Interviewer: How does an antibody grip a surface crowded with flexible, charged side chains, with only small nonpolar patches between them? That is the problem on this target, a HicA family toxin from a type II toxin-antitoxin system.

The target sequence is: MPVSKRKFAAVVQKKGFLEVRNRDHVIFVFTDAAGKPNAKIQTKMSHGTGNDISDRLLVFMAKQMKLGKKAELDKYIDCSISEAQYRTILRKQNFHV

The starting Fv is: VH: EVQLVQSGAEVKKPGESLNISCKASGYTFTRYLIAWVRQLPGKGLEWMGIIDPGNSDTRYSPSFQGQVTISADKSISTAYLQWRSLKASDSAVYYCARSTLSGTNIDLWGRGTLVTVSS VL: QSVLTQPPSVSGAPGQRVTISCAGSSSNNLGGANVYWYQQLPGTAPKLLIYGNIFRPSGVPDRFSGSKSGTSASLAITGLQAEDEADYYCQSMDDNDDDRQVFGTGTKVTVL

The two are predicted to dock like this:
């Protein structure tokens, strides 16, 4: 199934990301347990007219989210990777989250 | 000036139809979502639903699914909330509001449209 | 159905600090979800007061602050002023619906 921009935005915000608007992009910044943003963990997508996120963009977003590959991002989106598991993945990479 | 201008107050009878409007100005209408929020007299805020004006994709709270229709006309930067048949229990203030892609961060609100439905 | 519970009212004297809690139910626990706060002055539309748990939009005084801890969130008002007398609502995503937003039950702040 294609990943819609709205579905992506909803899922990541349930799992610790904050949606931040700018003129040209929708930016998602990861937050620690106190809700403080960590600018080192962020991803973005365009405001463009399409409803869906391309597979090419999902590959890029997976790397920005420190998940490595699109397959891991797909698990994050379908909730096979929980918020707690995602924080563990980041901590193993020495991010303070 | 960045604003949402809502249509004026309405006095209606049960069974009548109604279409209230919300016109955006001062920003790119299709870059944000428009939410509708009900406030019953003396009560809190209730999220009714949301529309992406760029593609007309809509979502409703279960409490409002089938009760109202949310639509938008991007050529005139206007969103709508419509009833086919009003009930007395629909008497409330209705707000339109602008939000980000996820439906959060509701940073711009209309002044509200008072709808009074009485027999 | 998800519910965000707030105390119905809080009160304080001018200059005092008041806090407003926003607690999720078993169906909306506020885990990773961000919390937003709105002020509604009598007879007016709501206004965004805090976004993304802790941030103030331009024009909101720094005596308003938000915080989040696990499954709950809080709004603090320090230096309470007469014009702060209003209704306050938290908002977050519904745990059970990706696109649905939930407003808190609302808190009336009274300045004594």
């Amino acid at each position: 199934m294609p990943v819609s921009k709205r579905k992506f935005a909803a899922v990541v915000q349930k799992k610790g990301f904050l949606e931040v608007r700018n003129r040209d992009h929708v930016i998602f910044v990861f937050t620690d347990a106190a809700g403080k943003p960590n600018a080192k963990i962020q991803t973005k997508m365009s405001h463009g007219t399409g409803n869906d996120i391309s597979d090419r963009l999902l590959v890029f977003m997976a790397k920005q989210m420190k998940l490595g590959k699109k397959a891991e991002l797909d698990k994050y989106i379908d909730c096979s990777i929980s918020e707690a598991q995602y924080r563990t993945i980041l901590r193993k990479q020495n991010f303070h989250v | 000036e960045v604003q949402l201008v809502q249509s004026g107050a309405e006095v209606k009878k049960p069974g009548e139809s109604l279409n209230i409007s919300c016109k955006a100005s001062g920003y790119t209408f299709t870059r944000y979502l428009i939410a509708w929020v009900r406030q019953l007299p003396g009560k809190g805020l209730e999220w009714m639903g949301i529309i992406d004006p760029g593609n007309s994709d809509t979502r409703y709270s279960p409490s409002f699914q089938g009760q109202v229709t949310i639509s938008a006309d991007k050529s005139i930067s206007t969103a709508y909330l419509q009833w086919r048949s009003l009930k007395a229990s629909d008497s409330a203030v209705y707000y339109c509001a602008r939000s980000t892609l996820s439906g959060t961060n509701i940073d711009l609100w209309g002044r509200g449209t008072l709808v009074t439905v009485s027999s | 159905q998800s519910v965000l519970t707030q105390p119905p009212s809080v009160s304080g004297a001018p200059g005092q600090r008041v806090t407003i809690s926003c607690a999720g139910s078993s169906s909306n626990n506020l885990g990773g979800a961000n919390v937003y706060w709105y002020q509604q002055l009598p007879g007016t539309a709501p206004k965004l007061l805090i976004y993304g748990n802790i941030f103030r939009p331009s024009g909101v005084p720094d005596r308003f602050s938000g915080s989040k801890s696990g499954t709950s969130a809080s709004l603090a008002i320090t230096g309470l002023q007469a014009e702060d007398e209003a209704d306050y609502y938290c908002q977050s995503m519904d745990d059970n619906d990706d696109d649905r937003q939930v407003f808190g039950t609302g808190t009336k702040v009274t300045v004594l």

Designer: Polar groups need new partners when they lose contact with water, and the loops must fit around them. All structures and outcomes here are computed, and none is confirmed by experiment. Numbering runs sequentially along each chain. Binder residues carry VH or VL, and all others belong to the target.

Interviewer: With that Fv as the baseline, what do VL A33S and VL N34L do?

Designer: Predicted affinity is lower. In the baseline, VL N34 hydrogen-bonds to the backbone of target F17 and rests against L18, while VL A33 grazes Q13 and K14. Leucine cannot make that side-chain bond, but the candidate has no reliable pose to confirm a cause.

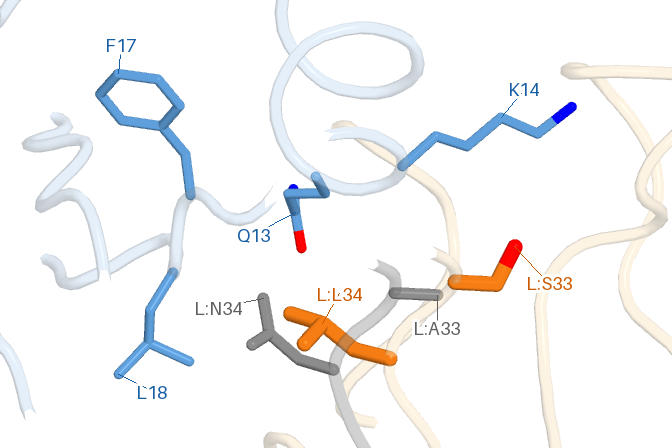
VL N34L and VL A33S, with old side chains gray, new ones orange, and target Q13, K14, F17 and L18 blue. The close-ups each come from a single predicted structure, whose polar contacts are dashed; the text counts only contacts that most of the models share.

Interviewer: What about VH Y32G with VH D107L?

Designer: Predicted affinity is essentially unchanged, so the baseline stays. VH L107 gains contact with target R21, while VH G32 gives up the tyrosine's faint touch there, and VL M93 leaves Q13. These changes may cancel.

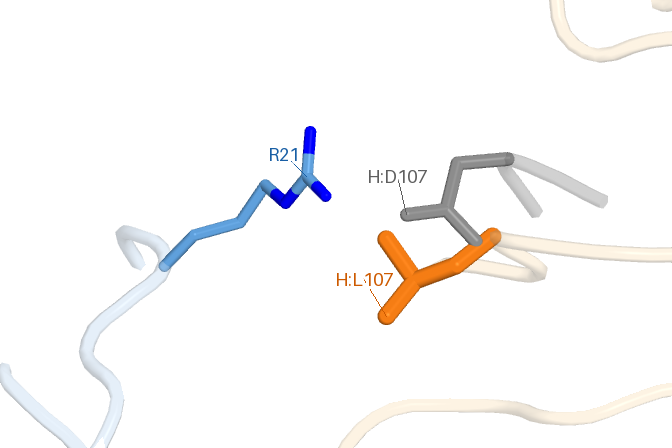
VH D107L beside target R21.

Interviewer: And VH L101W with VL G52Y?

Designer: Predicted affinity is far lower. VH L101 sits against target K5, A9 and V26, its backbone bonded to E19, and VL G52 skims L18 and G35. Either new ring might crowd its site, but no dependable complex emerges.

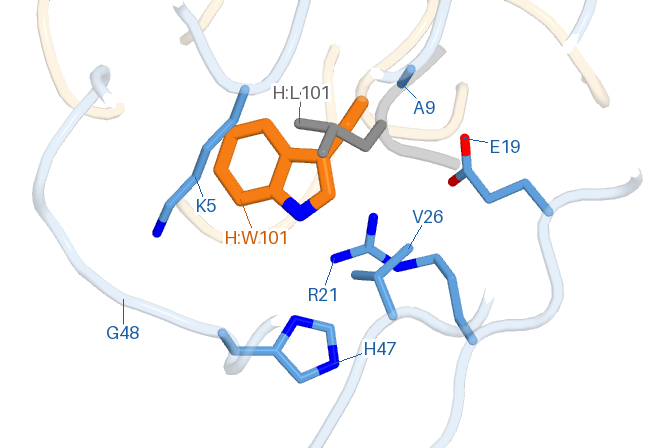
VH L101W among target K5, A9, E19 and V26.

Interviewer: How do VL G32S and VL D98V fare?

Designer: They leave predicted affinity about level and are not kept. VL S32 still bonds to target E83 but lacks the glycine's backbone bond to G16. VL V98 trades salt bridges with K7 and K14 for nonpolar contact with A10 and K14, which may compensate.

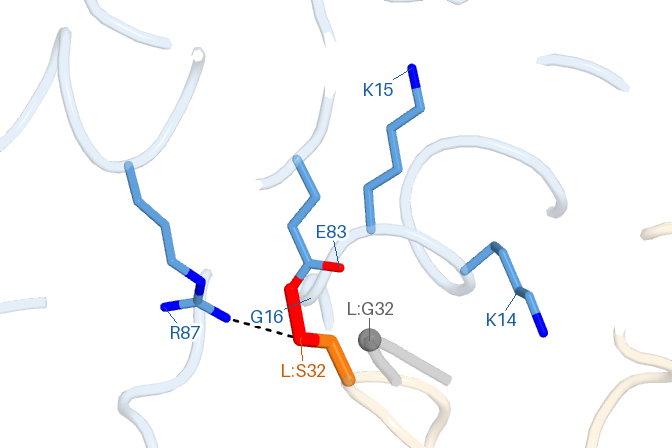
VL G32S near target K14, G16 and E83.

Interviewer: What happens with VL N34L and VL P57A?

Designer: This candidate has much lower predicted affinity and cannot be placed reliably. VL P57 has no stable target contact to lose, so suspicion falls again on removing the bond to F17, though replacing proline could also alter its loop.

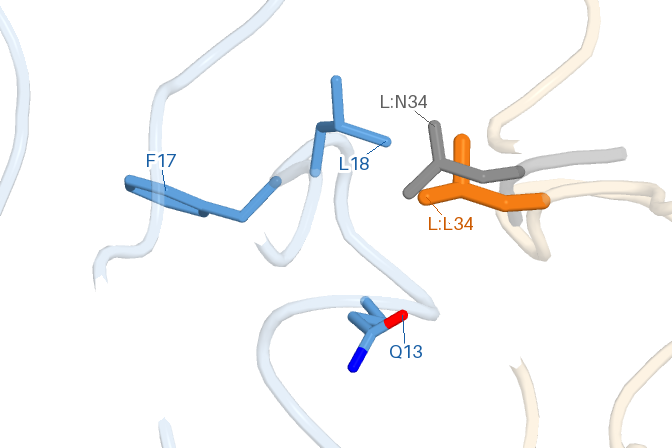
VL N34L with target Q13, F17 and L18.

Interviewer: And VH T100G alone?

Designer: Predicted affinity is far higher, and this becomes the baseline. Threonine lies against target E19, whereas glycine only brushes E19 and R21. VH L101 now meets E19 and VH S102 leans on Q13, although hydrogen bonds to R23 and N51 and contact with K5 disappear. Removing the branched threonine plausibly lets CDR-H3 settle better.

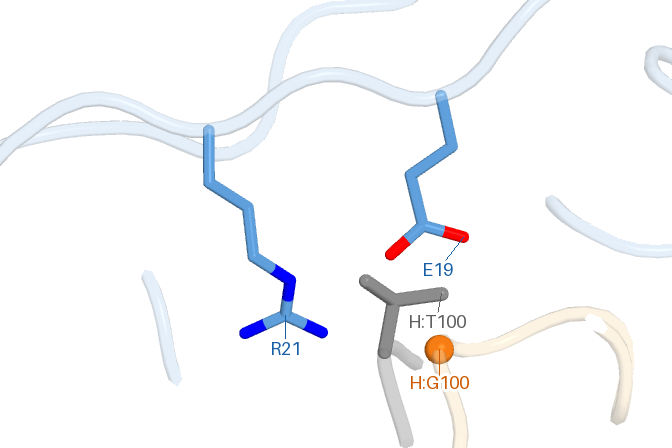
VH T100G beside target E19 and R21.

Interviewer: What does VL N34L do by itself on that baseline?

Designer: It lowers predicted affinity. Leucine touches target Q13 and L18, but the F17 backbone bond goes, as does the bond from VL G32 to E83. With the edit isolated, nonpolar contact looks like a poor substitute for the asparagine's amide.

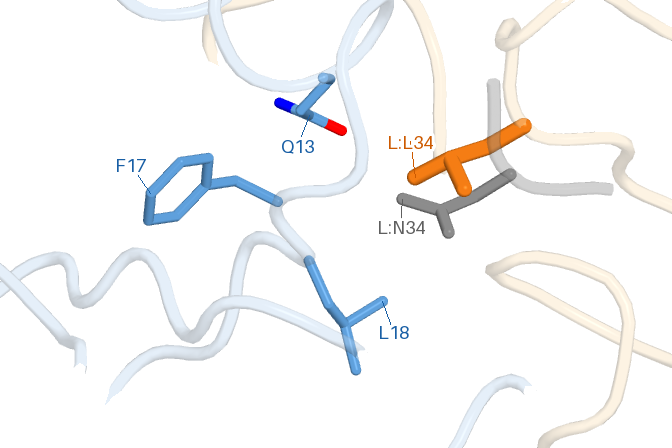
VL N34L near target Q13, F17 and L18.

Interviewer: How about VL N34Y with VL D94W?

Designer: Predicted affinity comes out lower. VL W94 keeps the backbone bond to target K14. VL Y34 spreads over Q13, G16, F17 and L18 and bonds to G16 and T31, yet the same F17 and E83 bonds vanish. Those particular bonds may matter more than coverage.

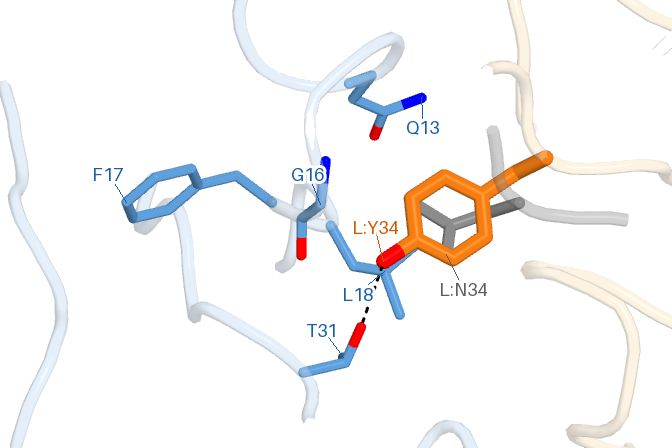
VL N34Y among target Q13, G16, F17, L18 and T31.

Interviewer: What follows from VH R31S and VH D52E?

Designer: Lower predicted affinity. VH S31 loses contact with target H47. VH E52 forms a salt bridge with R6 but surrenders the aspartate's hydrogen bonds to T49 and the G50 backbone. The shorter acid may fit this loop better, though either edit could be responsible.

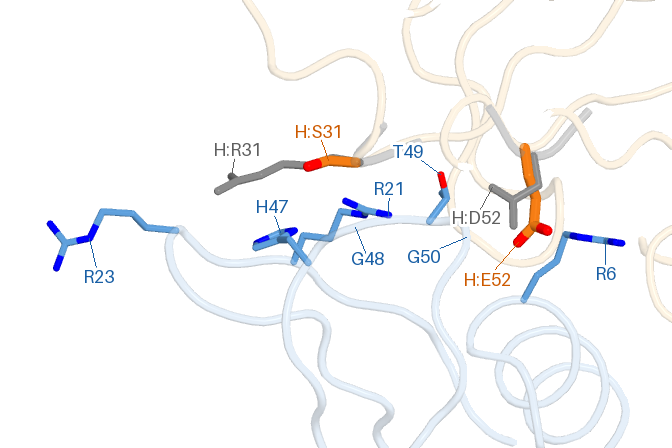
VH D52E and VH R31S with target R6, H47, T49 and G50.

Interviewer: And VH L101Y with VL A33Q?

Designer: The pair lowers predicted affinity. VH Y101 keeps the backbone bond to target E19, loses leucine's packing there, and reaches K5, V26, M45, G48 and T49. VL Q33 stays as peripheral as alanine, and VH S102 stops leaning on Q13. The contacts do not clearly explain the decline.

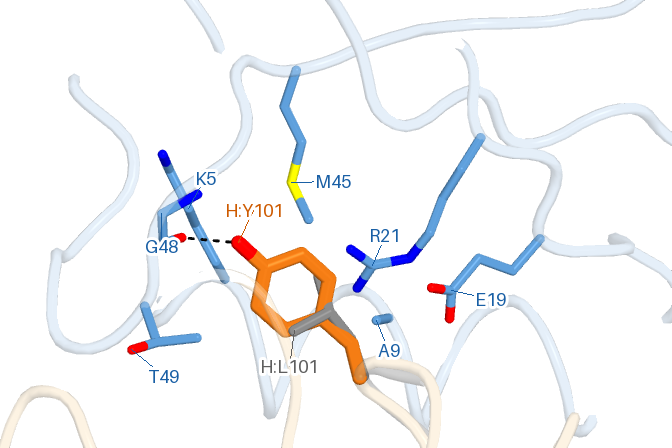
VH L101Y among target K5, A9, E19, M45, G48 and T49.

Interviewer: What does VH G54S give?

Designer: Predicted affinity is lower. Glycine's backbone bond to target T49 gives way to a serine bond to N51. Glycine allows backbone shapes that other residues resist, which may help CDR-H2 approach T49.

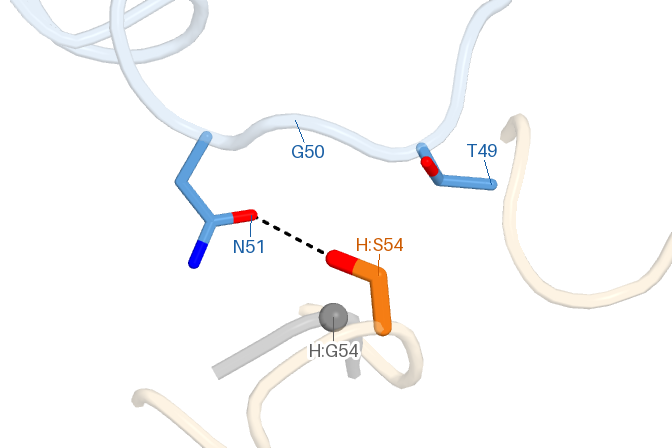
VH G54S beside target T49, G50 and N51.

Interviewer: How do VH Y32K and VH S102V compare with the baseline?

Designer: Their predicted affinity is lower. VH K32 still lies against target R21, but now puts positive charge beside it, and VH R98 is close too. VH V102 touches A9 and A10 but loses serine's hydrogen bond to Q13. Both repulsion and the missing bond could contribute.

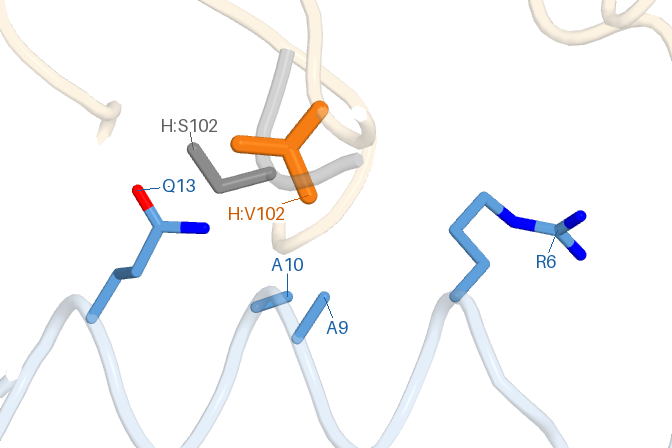
VH S102V near target A9, A10 and Q13.

Interviewer: What about VH G54L with VL M93D?

Designer: Predicted affinity is far lower, with no trustworthy pose. Leucine may disrupt the VH G54 bond to target T49. Aspartate puts a charge where VL M93 nestles against A10, Q13 and K14, which could be costly even beside a lysine. The effects cannot be separated.

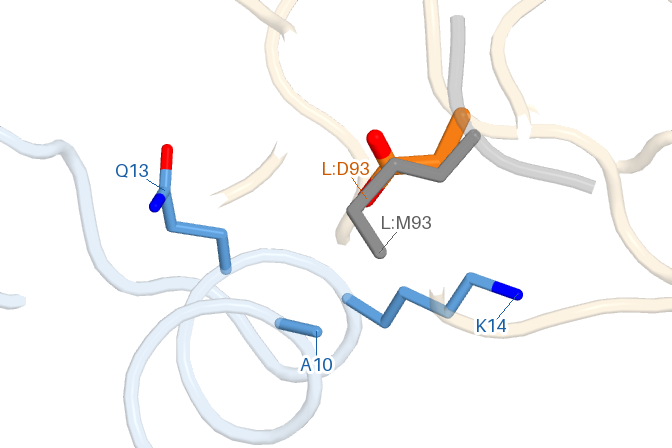
VL M93D with target A10, Q13 and K14.

Interviewer: And VH R31L alone?

Designer: It gives lower predicted affinity. Leucine preserves both the backbone bond to target R21 and the contact with H47, so the local contacts offer no explanation. The cost may be indirect, since VH L101 shifts from A9 and E19 toward V26.

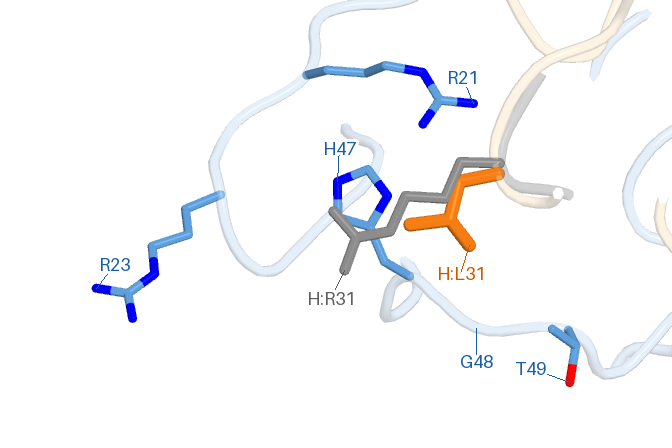
VH R31L near target R21, R23 and H47.

Interviewer: What do VH L101R and VH S102R do together?

Designer: They make predicted affinity much lower, and the pose is uncertain. The original pair fits against target A9, E19 and Q13. Two long, positive side chains probably struggle to fit there on an already basic target, despite the nearby glutamate.

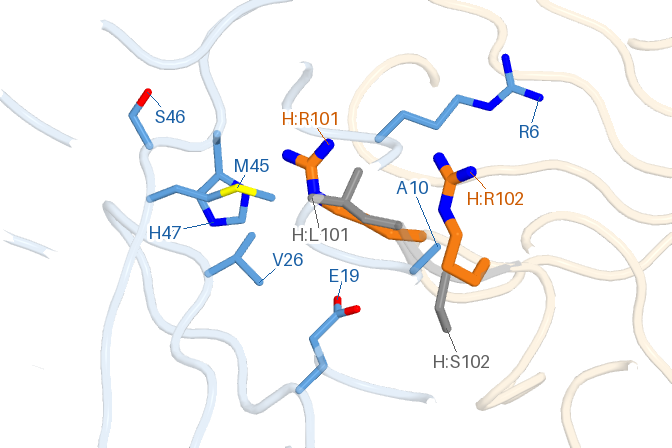
VH L101R and VH S102R among target R6, A10, E19 and V26.

Interviewer: How about VH P53T with VH G100Y?

Designer: Predicted affinity is higher, and both edits join the baseline. VH T53 hydrogen-bonds to target T49, which proline only grazes. VH Y100 lies against E19 and R21, where glycine makes little contact. An aromatic face suits the long stems of charged side chains, so this position evidently need not be small, though neither edit earns sole credit.

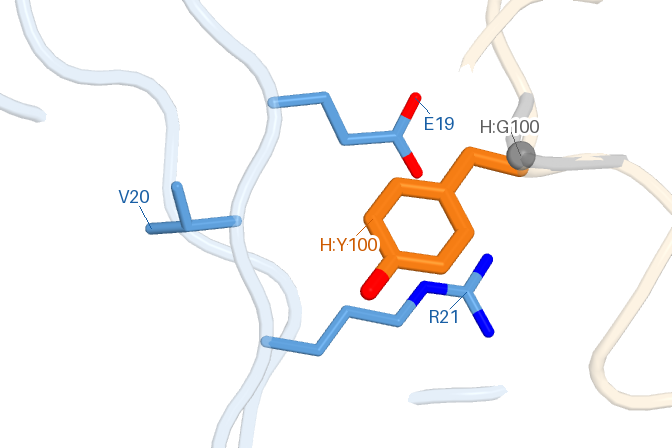
VH G100Y beside target E19, V20 and R21.

Interviewer: And VH T104L with VL F55N?

Designer: This candidate has higher predicted affinity and becomes the baseline. VH L104 touches target Q13 as threonine does, while VL N55 gives up phenylalanine's contact with P37 and most of that with L18. Neither change obviously helps. The benefit may lie elsewhere, as VH L33 meets T49, VH D52 presses against R6 and VH Y100 reaches V20, despite some losses at Q13 and E19.

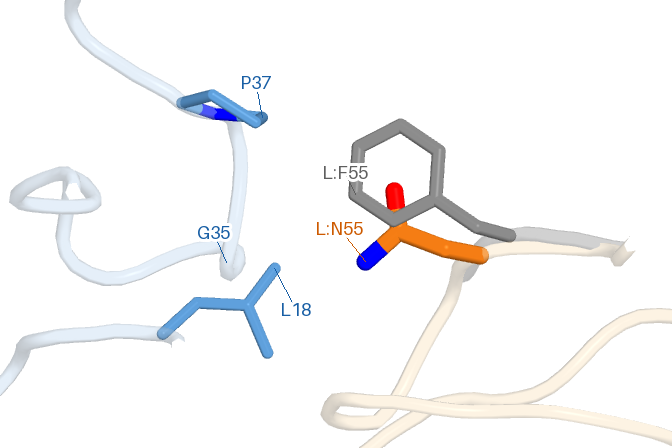
VL F55N near target L18, G35 and P37.

Interviewer: What does VL I54V change?

Designer: Predicted affinity holds about steady, so the baseline keeps isoleucine. Valine retains contact with target G35 and adds K36, while VL Y51 loses L18, apparently an even exchange.

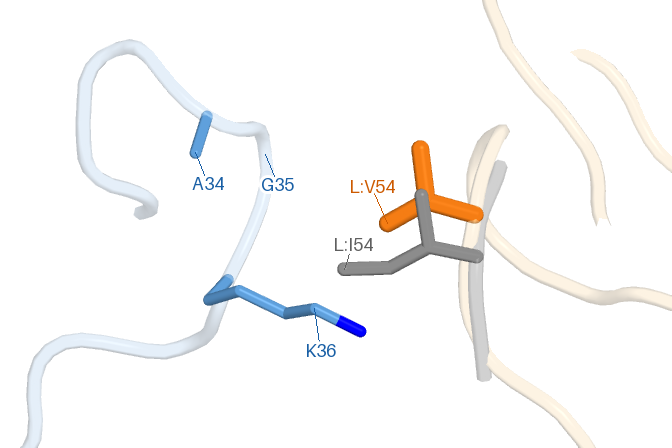
VL I54V beside target A34, G35 and K36.

Interviewer: Which design is best overall?

Designer: The one carrying VH P53T, VH T100Y, VH T104L and VL F55N relative to the start. Its predicted affinity is far higher, and its interface is modelled with confidence.

Its sequence is: VH: EVQLVQSGAEVKKPGESLNISCKASGYTFTRYLIAWVRQLPGKGLEWMGIIDTGNSDTRYSPSFQGQVTISADKSISTAYLQWRSLKASDSAVYYCARSYLSGLNIDLWGRGTLVTVSS VL: QSVLTQPPSVSGAPGQRVTISCAGSSSNNLGGANVYWYQQLPGTAPKLLIYGNINRPSGVPDRFSGSKSGTSASLAITGLQAEDEADYYCQSMDDNDDDRQVFGTGTKVTVL

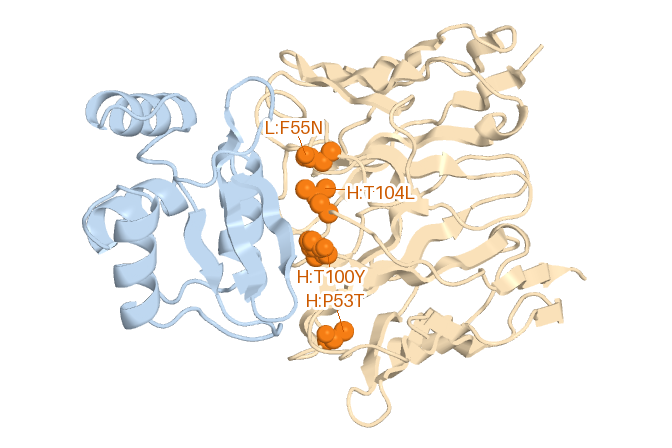
The final complex, with the target pale blue, the binder pale orange and side chains that differ from the start as orange spheres.

Interviewer: So what does this target want from a binder?

Designer: The predictions favor compact residues making well-placed hydrogen bonds: VH D52, VH T53 and VH G54 around target T49, VH S102 at Q13, and VL N34 at the F17 backbone. Around these, they favor aromatic or aliphatic packing, with VH Y100 across E19 to R21, VH L101 against K5, V26 and T49, and VL M93 against A10 and K14. VH L104 and VL N55 are supported only as a pair.

Acids meet the basic helix, VH D52 and VH D57 at R6 and VL D98 at K7 and K14, though the last appears replaceable. The predictions also favor keeping VH R31. They argue against enlarging VL N34, VH G54 or VH L101, and, from paired edits, against adding positive charge near R21 or in CDR-H3. Extra contact is no assurance of higher predicted affinity, especially when it costs a bond to the target's backbone.